The surface covered by this binder was a largely hydrophobic patch where a β-sheet meets a helix and the loop that follows it. It belongs to a Fis family transcriptional regulator from an unclassified Pyrobaculum, and the sequence shown may be a single domain.

Target sequence: MRRRGVVKFVRRVGAVLAEQVAHYFGIPVEEARRLLDELVEKGEVRAVEIAGLKFYFVDPKEAAEVILGSVKPN

The starting design was a helical minibinder of 74 residues: MSALEIVEELEKKLKKKRGDKYDDKIELMKKVAEEHPELSDEEFVKEIAKKDAYAAFMLYLFIYLLEKKKKEQQ

Binder helix 4 lay across the target's sheet and helix, while binder helix 1 met the end of that helix around target Leu68. All structures and binding outcomes here were computed, not measured.

## Mutant 1: positions 14, 62 and 72

Together, p.Leu14Tyr, p.Phe62Met and p.Glu72Lys were predicted to be deleterious. Binder Leu14 and Phe62 had both rested against target Leu68. Methionine kept that contact, whereas tyrosine made a backbone-to-backbone hydrogen bond instead. The new Lys72 also brought positive charge near target Lys61, so poorer packing and repulsion are both plausible causes.

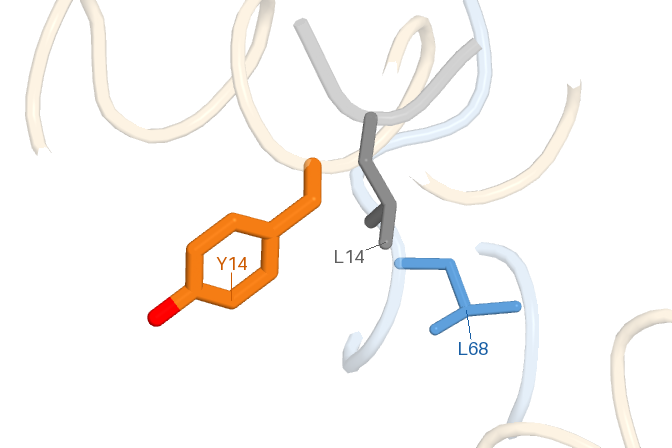
The p.Leu14Tyr replacement beside target Leu68, with the old side chain gray, the new one orange and the target blue. These views use one predicted model apiece and draw its polar contacts as dashes; a bond that most other predictions lack is treated as absent in the text.

## Mutant 2: position 58

With p.Met58Ile alone, predicted affinity fell. Met58, on binder helix 4, had packed against target Leu68, which isoleucine only grazed. The shorter, β-branched side chain probably lacked methionine's reach, and new contacts from binder Lys13 and Lys17 did not compensate.

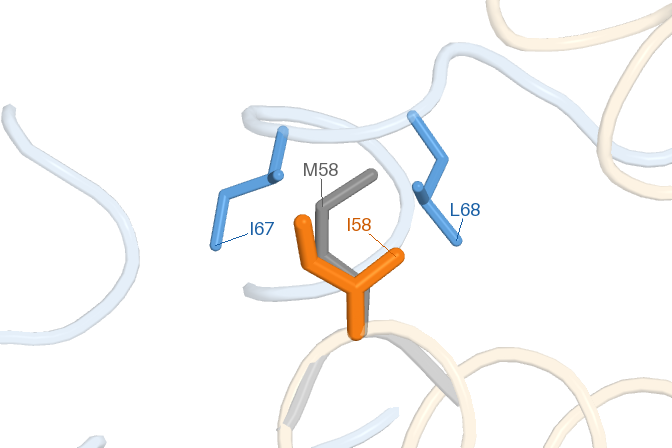
The p.Met58Ile replacement near target Ile67 and Leu68.

## Mutant 3: positions 10, 56, 57 and 64

Combining p.Leu10Met, p.Ala56Trp, p.Phe57Trp and p.Tyr64Leu made the modelled interaction much weaker. Binder Phe57 had nestled among target Ala15, Val48, Ile50, Phe55 and Phe57. The mutant could not be placed reliably, so its contacts are unknown, but adjacent tryptophans may have been too bulky for this face of the sheet.

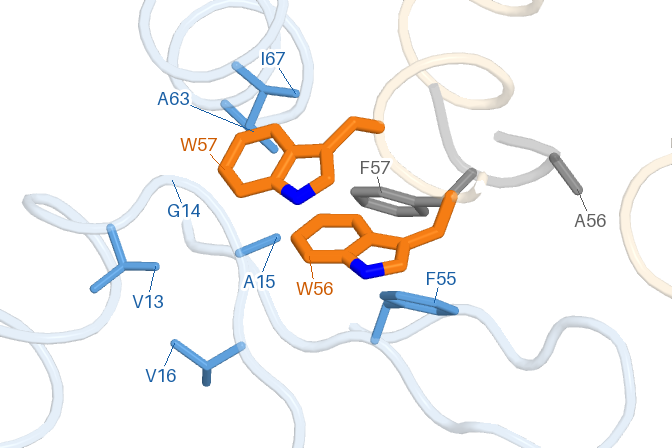
The p.Phe57Trp and p.Ala56Trp replacements overlaid on the earlier pose, near target Ala15, Phe55 and Ile67.

## Mutant 4: position 49

The single replacement p.Ala49Gly was predicted to be beneficial. In binder helix 3, alanine and glycine alike only brushed target Ile50 and Ala51, but binder Ala53 gained contact with target Phe55. Removing the methyl group perhaps let the binder settle closer to the sheet. This became the best design so far.

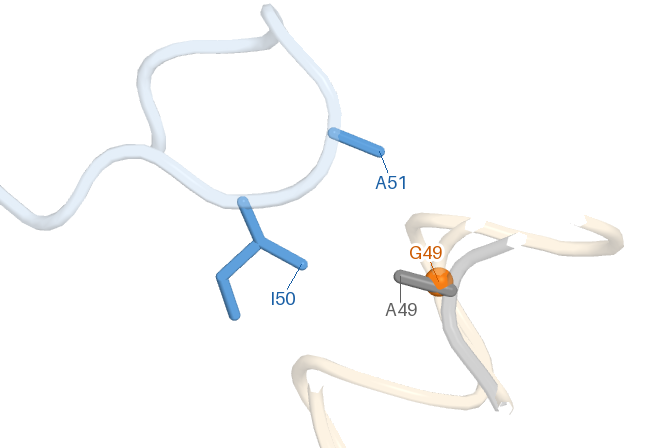
The p.Ala49Gly replacement opposite target Ile50 and Ala51.

## Mutant 5: positions 14, 57 and 64

On the Gly49 background, p.Leu14Phe, p.Phe57Tyr and p.Tyr64Glu lowered predicted affinity sharply, and no dependable complex emerged. Tyrosine would have put a hydroxyl into the nonpolar surroundings of binder Phe57, while glutamate removed the ring lying against target Pro60. Either could have hurt, as could extra bulk beside target Leu68.

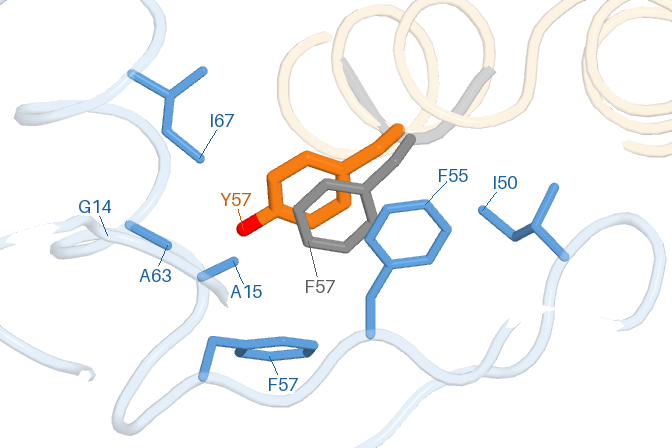
The p.Phe57Tyr replacement superposed on the earlier pose, among target Ala15, Ile50, Phe55 and Phe57.

## Mutant 6: positions 13, 18, 57 and 61

The set p.Lys13Glu, p.Arg18His, p.Phe57Met and p.Leu61Ala was predicted to be strongly deleterious. Binder Arg18 had hydrogen-bonded to the backbone of target Val66 and Ile67, and binder Leu61 had covered target Pro60, Ala63 and Ala64. The mutant's placement was uncertain, possibly because its hold on sheet and helix was disturbed at once.

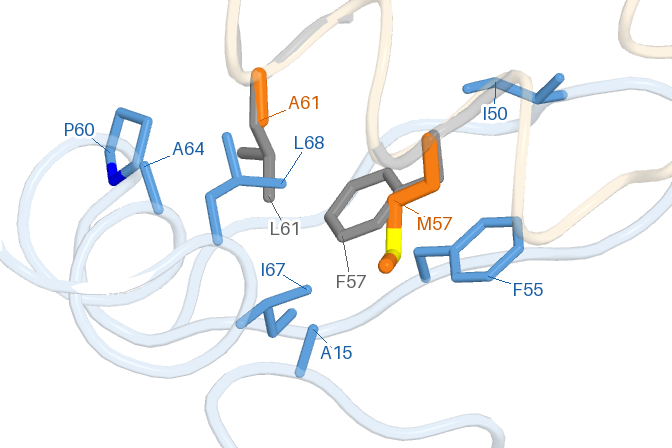
The p.Phe57Met and p.Leu61Ala replacements overlaid on the earlier pose, near target Phe55, Pro60 and Ala64.

## Mutant 7: positions 13, 56 and 68

After p.Lys13His, p.Ala56Gly and p.Lys68Glu, the modelled interaction got stronger. Binder Lys13 had leaned on target Leu68 and Val71; histidine packed against target Leu68 and hydrogen-bonded to its backbone and that of Gly69. Binder Gly56, like alanine, scarcely met target Ile50, neither residue at binder position 68 held a steady contact, and binder Leu10 eased away from target Leu68.

Satisfying exposed backbone at the helix end is an attractive explanation, although the histidine was never tested alone. All three replacements were carried forward with Gly49.

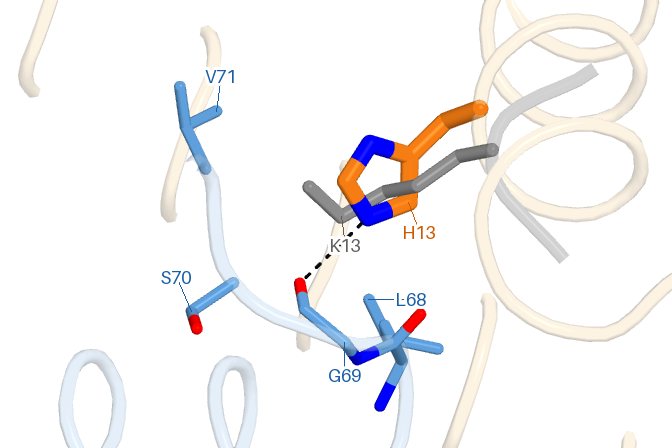
The p.Lys13His replacement beside target Leu68, Gly69, Ser70 and Val71.

## Mutant 8: positions 10, 60 and 61

Introducing p.Leu10Met, p.Tyr60Phe and p.Leu61Met reduced predicted affinity relative to the new best design so far. Binder Phe60 still met target Val48, but Met10 found no steady partner. At binder position 61, methionine traded target Pro60 for Leu68, and binder Phe57 lost target Ile67. Leucine's branched shape may have fitted the target helix better.

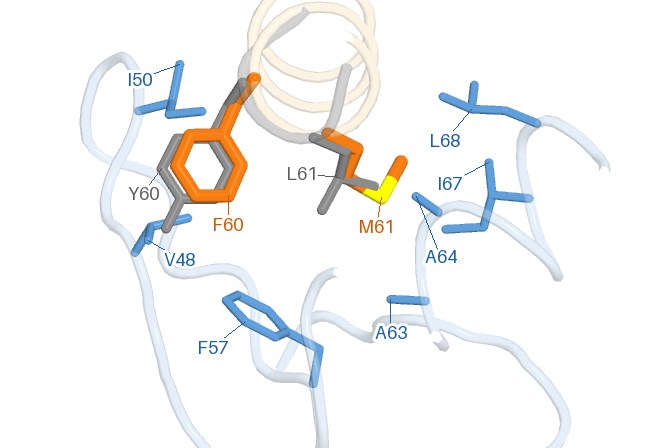
The p.Leu61Met and p.Tyr60Phe replacements with target Val48, Ala63, Ala64 and Leu68.

## Mutant 9: positions 49, 57 and 61

With p.Gly49Ala, p.Phe57Arg and p.Leu61Ala, the modelled interaction weakened greatly. Binder Arg57 hydrogen-bonded to the backbone of target Ala15 but gave up the ring's contacts with target Val48, Ile50 and Phe57. Binder Ala61 no longer reached target Pro60 or Ala63, and binder Ala53 lost its packing on the sheet. The new polar contact apparently could not repay the lost burial, and undoing Gly49 probably added to the cost.

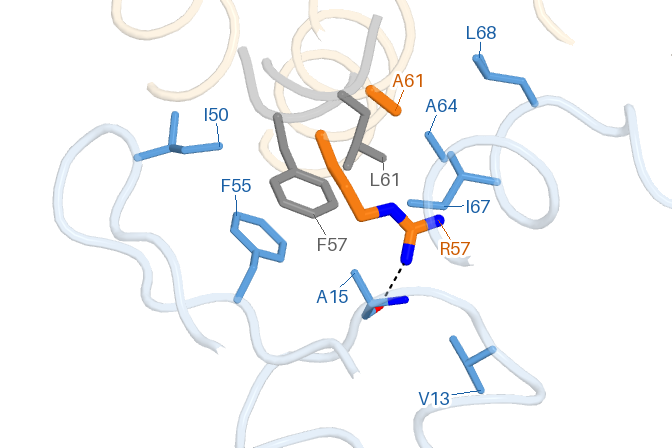
The p.Phe57Arg and p.Leu61Ala replacements with target Ala15, Phe55, Ala64 and Ile67.

## Mutant 10: positions 13, 17, 56 and 57

The replacements p.His13Glu, p.Lys17Ser, p.Gly56Glu and p.Phe57Val were predicted to be highly deleterious, and left no trustworthy binding geometry. Binder His13 and Lys17 had hydrogen-bonded to the target backbone from Leu68 to Ser70. Altering both, while shrinking binder Phe57 and putting a carboxylate near target Ile50, may have unsettled both parts of the interface.

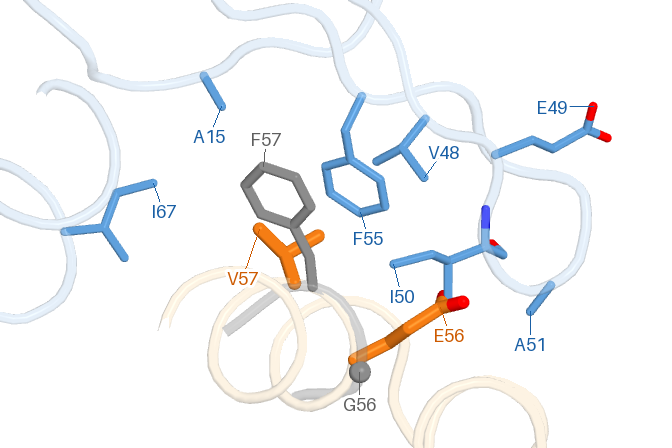
The p.Phe57Val and p.Gly56Glu replacements superposed on the earlier pose, near target Val48, Glu49, Ile50 and Phe55.

## Mutant 11: positions 17, 18 and 57

When p.Lys17Tyr, p.Arg18Ala and p.Phe57Ser were combined, predicted affinity fell steeply. There was no reliable complex to inspect. Alanine could not have reproduced the side-chain hydrogen bond from binder Arg18 to target Val66, however, and a small, polar serine would probably have left the sheet's hydrophobic face poorly covered.

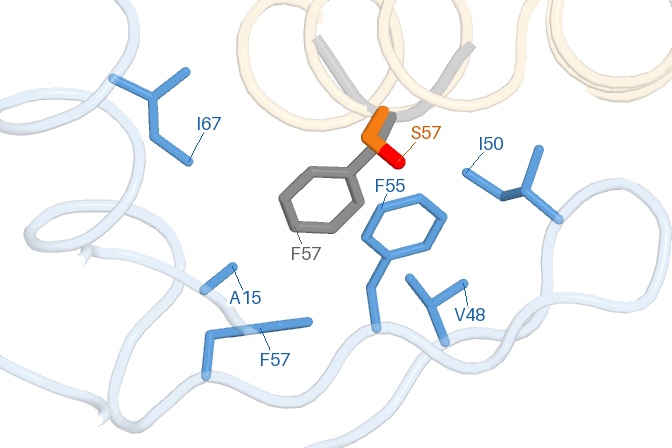
The p.Phe57Ser replacement overlaid on the earlier pose, facing target Val48, Ile50, Phe55 and Phe57.

## Mutant 12: positions 14, 17 and 57

The mutant carrying p.Leu14Arg, p.Lys17Gln and p.Phe57Val had a far weaker modelled interaction. Valine retained only target Ile50 and Phe55 among the phenylalanine's partners. Binder Arg14 merely skimmed target Leu68, where leucine had packed, and Gln17 touched the target loop without the hydrogen bond to Ser70. Bonds from binder His13 to target Leu68 and binder Arg18 to target Val66 also disappeared, suggesting a looser fit for both helices.

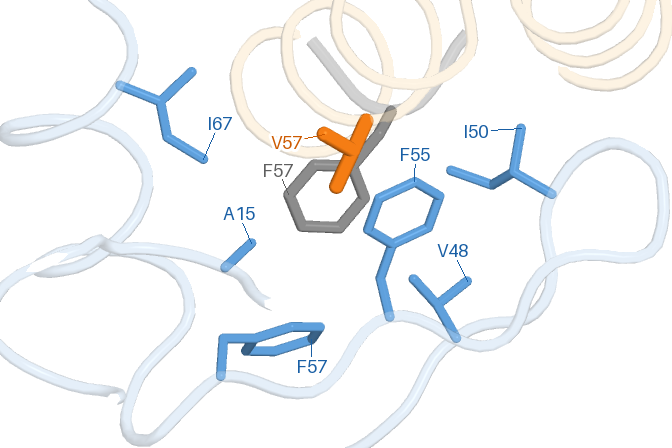
The p.Phe57Val replacement among target Ala15, Val48, Ile50 and Phe55.

## Mutant 13: positions 10, 13 and 53

Taken together, p.Leu10Tyr, p.His13Ile and p.Ala53Phe were predicted to be severely deleterious, with the binder's position left unresolved. Binder Ala53 had sat against target Leu53 and Phe55, where there may have been no room for a ring. Isoleucine at binder position 13 also lacked histidine's capacity for side-chain hydrogen bonds.

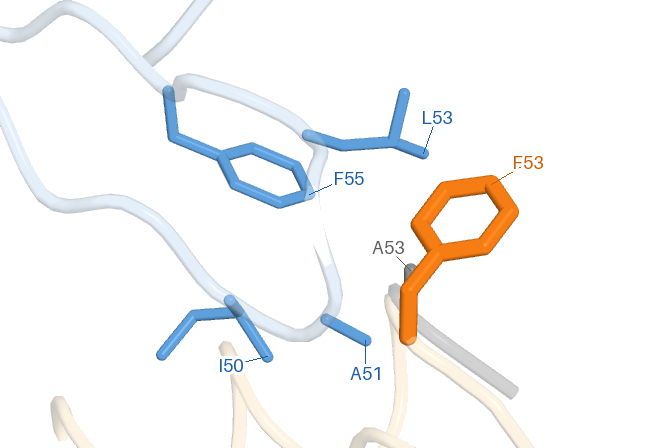
The p.Ala53Phe replacement superposed on the earlier pose, beside target Ile50, Ala51, Leu53 and Phe55.

## Mutant 14: position 64

On its own, p.Tyr64Phe was predicted to be neutral. Either ring, on binder helix 4, lay against target Pro60 and Lys61, which suggests that the hydroxyl contributed little. The best design so far kept its tyrosine.

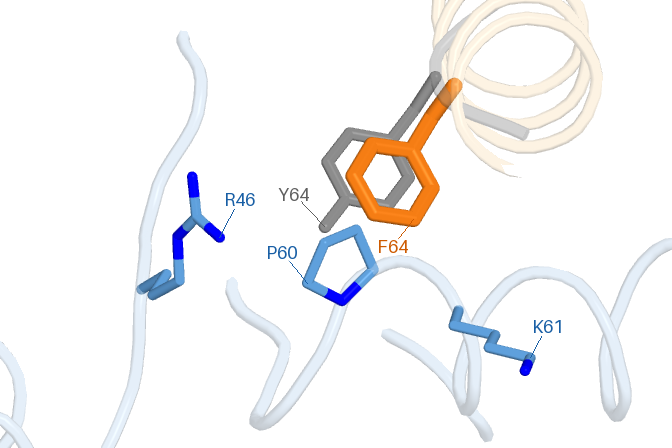
The p.Tyr64Phe replacement near target Arg46, Pro60 and Lys61.

## Mutant 15: positions 17, 18, 53 and 58

With p.Lys17Arg, p.Arg18Gln, p.Ala53Ser and p.Met58Phe, predicted affinity dropped substantially. Binder Arg17 lacked lysine's hydrogen bond to target Ser70, Gln18 bonded to the backbone of target Ile67 instead of Val66, and binder Phe57 lost target Ile67. Yet binder Ser53 gained a hydrogen bond to the backbone of target Ile50, and Phe58 added packing against target Ile67. These mixed changes do not readily explain so large a loss.

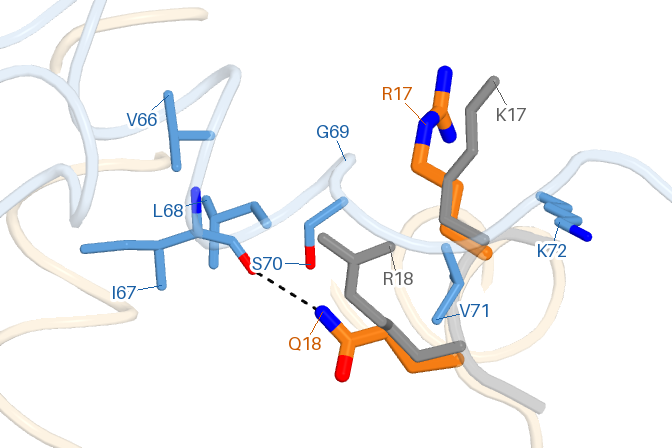
The p.Arg18Gln and p.Lys17Arg replacements along target Val66 to Lys72.

## Mutant 16: positions 10, 53 and 61

The combination of p.Leu10Ile, p.Ala53Ser and p.Leu61Ala left the modelled interaction much weaker. Binder Leu61 had spanned target Pro60, Ala63, Ala64 and Ile67, whereas alanine reached only Ala64, probably leaving a gap over the helix. Binder Ser53 also lost target Leu53, and Ile10 made no lasting contact.

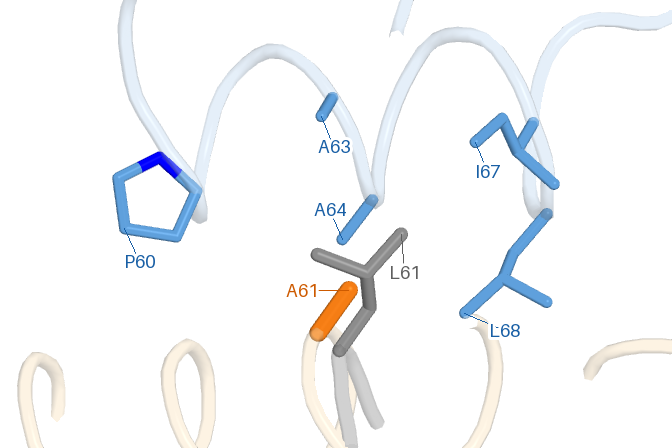
The p.Leu61Ala replacement over target Pro60, Ala63, Ala64 and Ile67.

## Mutant 17: positions 17, 48, 54 and 60

After p.Lys17Asn, p.Ile48Val, p.Tyr54Phe and p.Tyr60Trp, predicted affinity rose. Binder Tyr60 had packed only against target Val48, while tryptophan also reached target Phe57 and Pro60. Binder Asn17 preserved lysine's contacts with the target loop, Phe54 remained peripheral, and binder Val48 stayed off the interface. Binder Leu10 regained target Leu68, although binder Phe57 lost target Val48 and Ile67.

The larger indole bridging sheet and helix is a plausible source of the gain, but no mutant isolated it. All four replacements entered the best design so far.

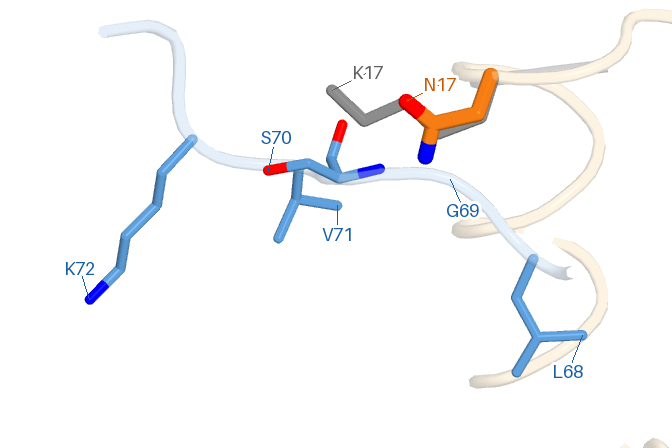
The p.Lys17Asn replacement beside target Gly69, Ser70 and Val71.

## Mutant 18: positions 56, 64 and 68

Adding p.Gly56Asn, p.Tyr64Phe and p.Glu68Ile was predicted to be strongly deleterious. The contacts do not explain this, since packing increased: binder Asn56 met target Ile50, and Phe64 and Ile68 met target Lys61. The earlier neutrality of p.Tyr64Phe points toward the other replacements, perhaps through burial of a polar amide or loss of negative charge near target Lys61.

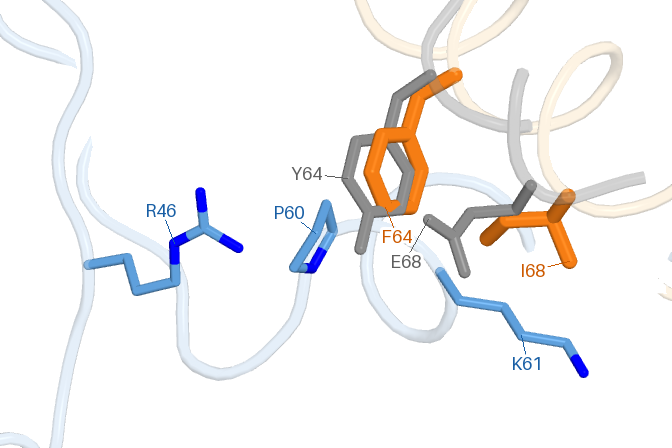
The p.Tyr64Phe and p.Glu68Ile replacements near target Arg46, Pro60 and Lys61.

## The final design and what this target favored

Mutant 17 was the best overall, with a modelled interaction far stronger than the starting design's and a confidently predicted interface. It carried p.Lys13His, p.Lys17Asn, p.Ile48Val, p.Ala49Gly, p.Tyr54Phe, p.Ala56Gly, p.Tyr60Trp and p.Lys68Glu.

Final sequence: MSALEIVEELEKHLKKNRGDKYDDKIELMKKVAEEHPELSDEEFVKEVGKKDAFAGFMLWLFIYLLEEKKKEQQ

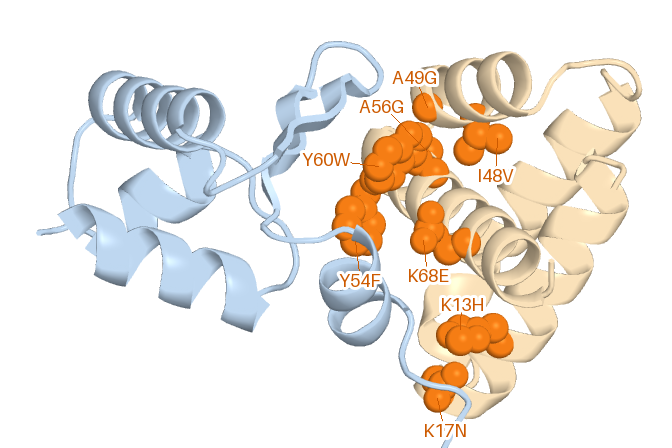
The final complex, with the target pale blue, the binder pale orange and side chains that differ from the start as orange spheres.

The predictions favored a hydrophobic face on binder helix 4: phenylalanine at 57 over the sheet, tryptophan at 60 between sheet and helix, leucine at 61 over the target's helical alanines, and an aromatic ring at 64 against target Pro60. Around target Leu68, they favored nonpolar packing from binder Leu10, Leu14, Phe62 and the long, flexible Met58. At the rim, the preferred design offered hydrogen-bonding side chains at binder positions 13, 17 and 18 to exposed target backbone, and binder Glu72 formed a salt bridge with target Lys61.

Near target Ile50 and Leu53, the predictions favored very small binder residues: Gly49, Ala53 and Gly56. They disfavored bulky or polar side chains at 53 and 56, isoleucine at 58, added positive charge near target Lys61, and every mutant that replaced binder Leu14, Phe57 or Leu61. Only positions 49, 58 and 64 were tested singly, so the other preferences remain inferences from contacts and combined replacements.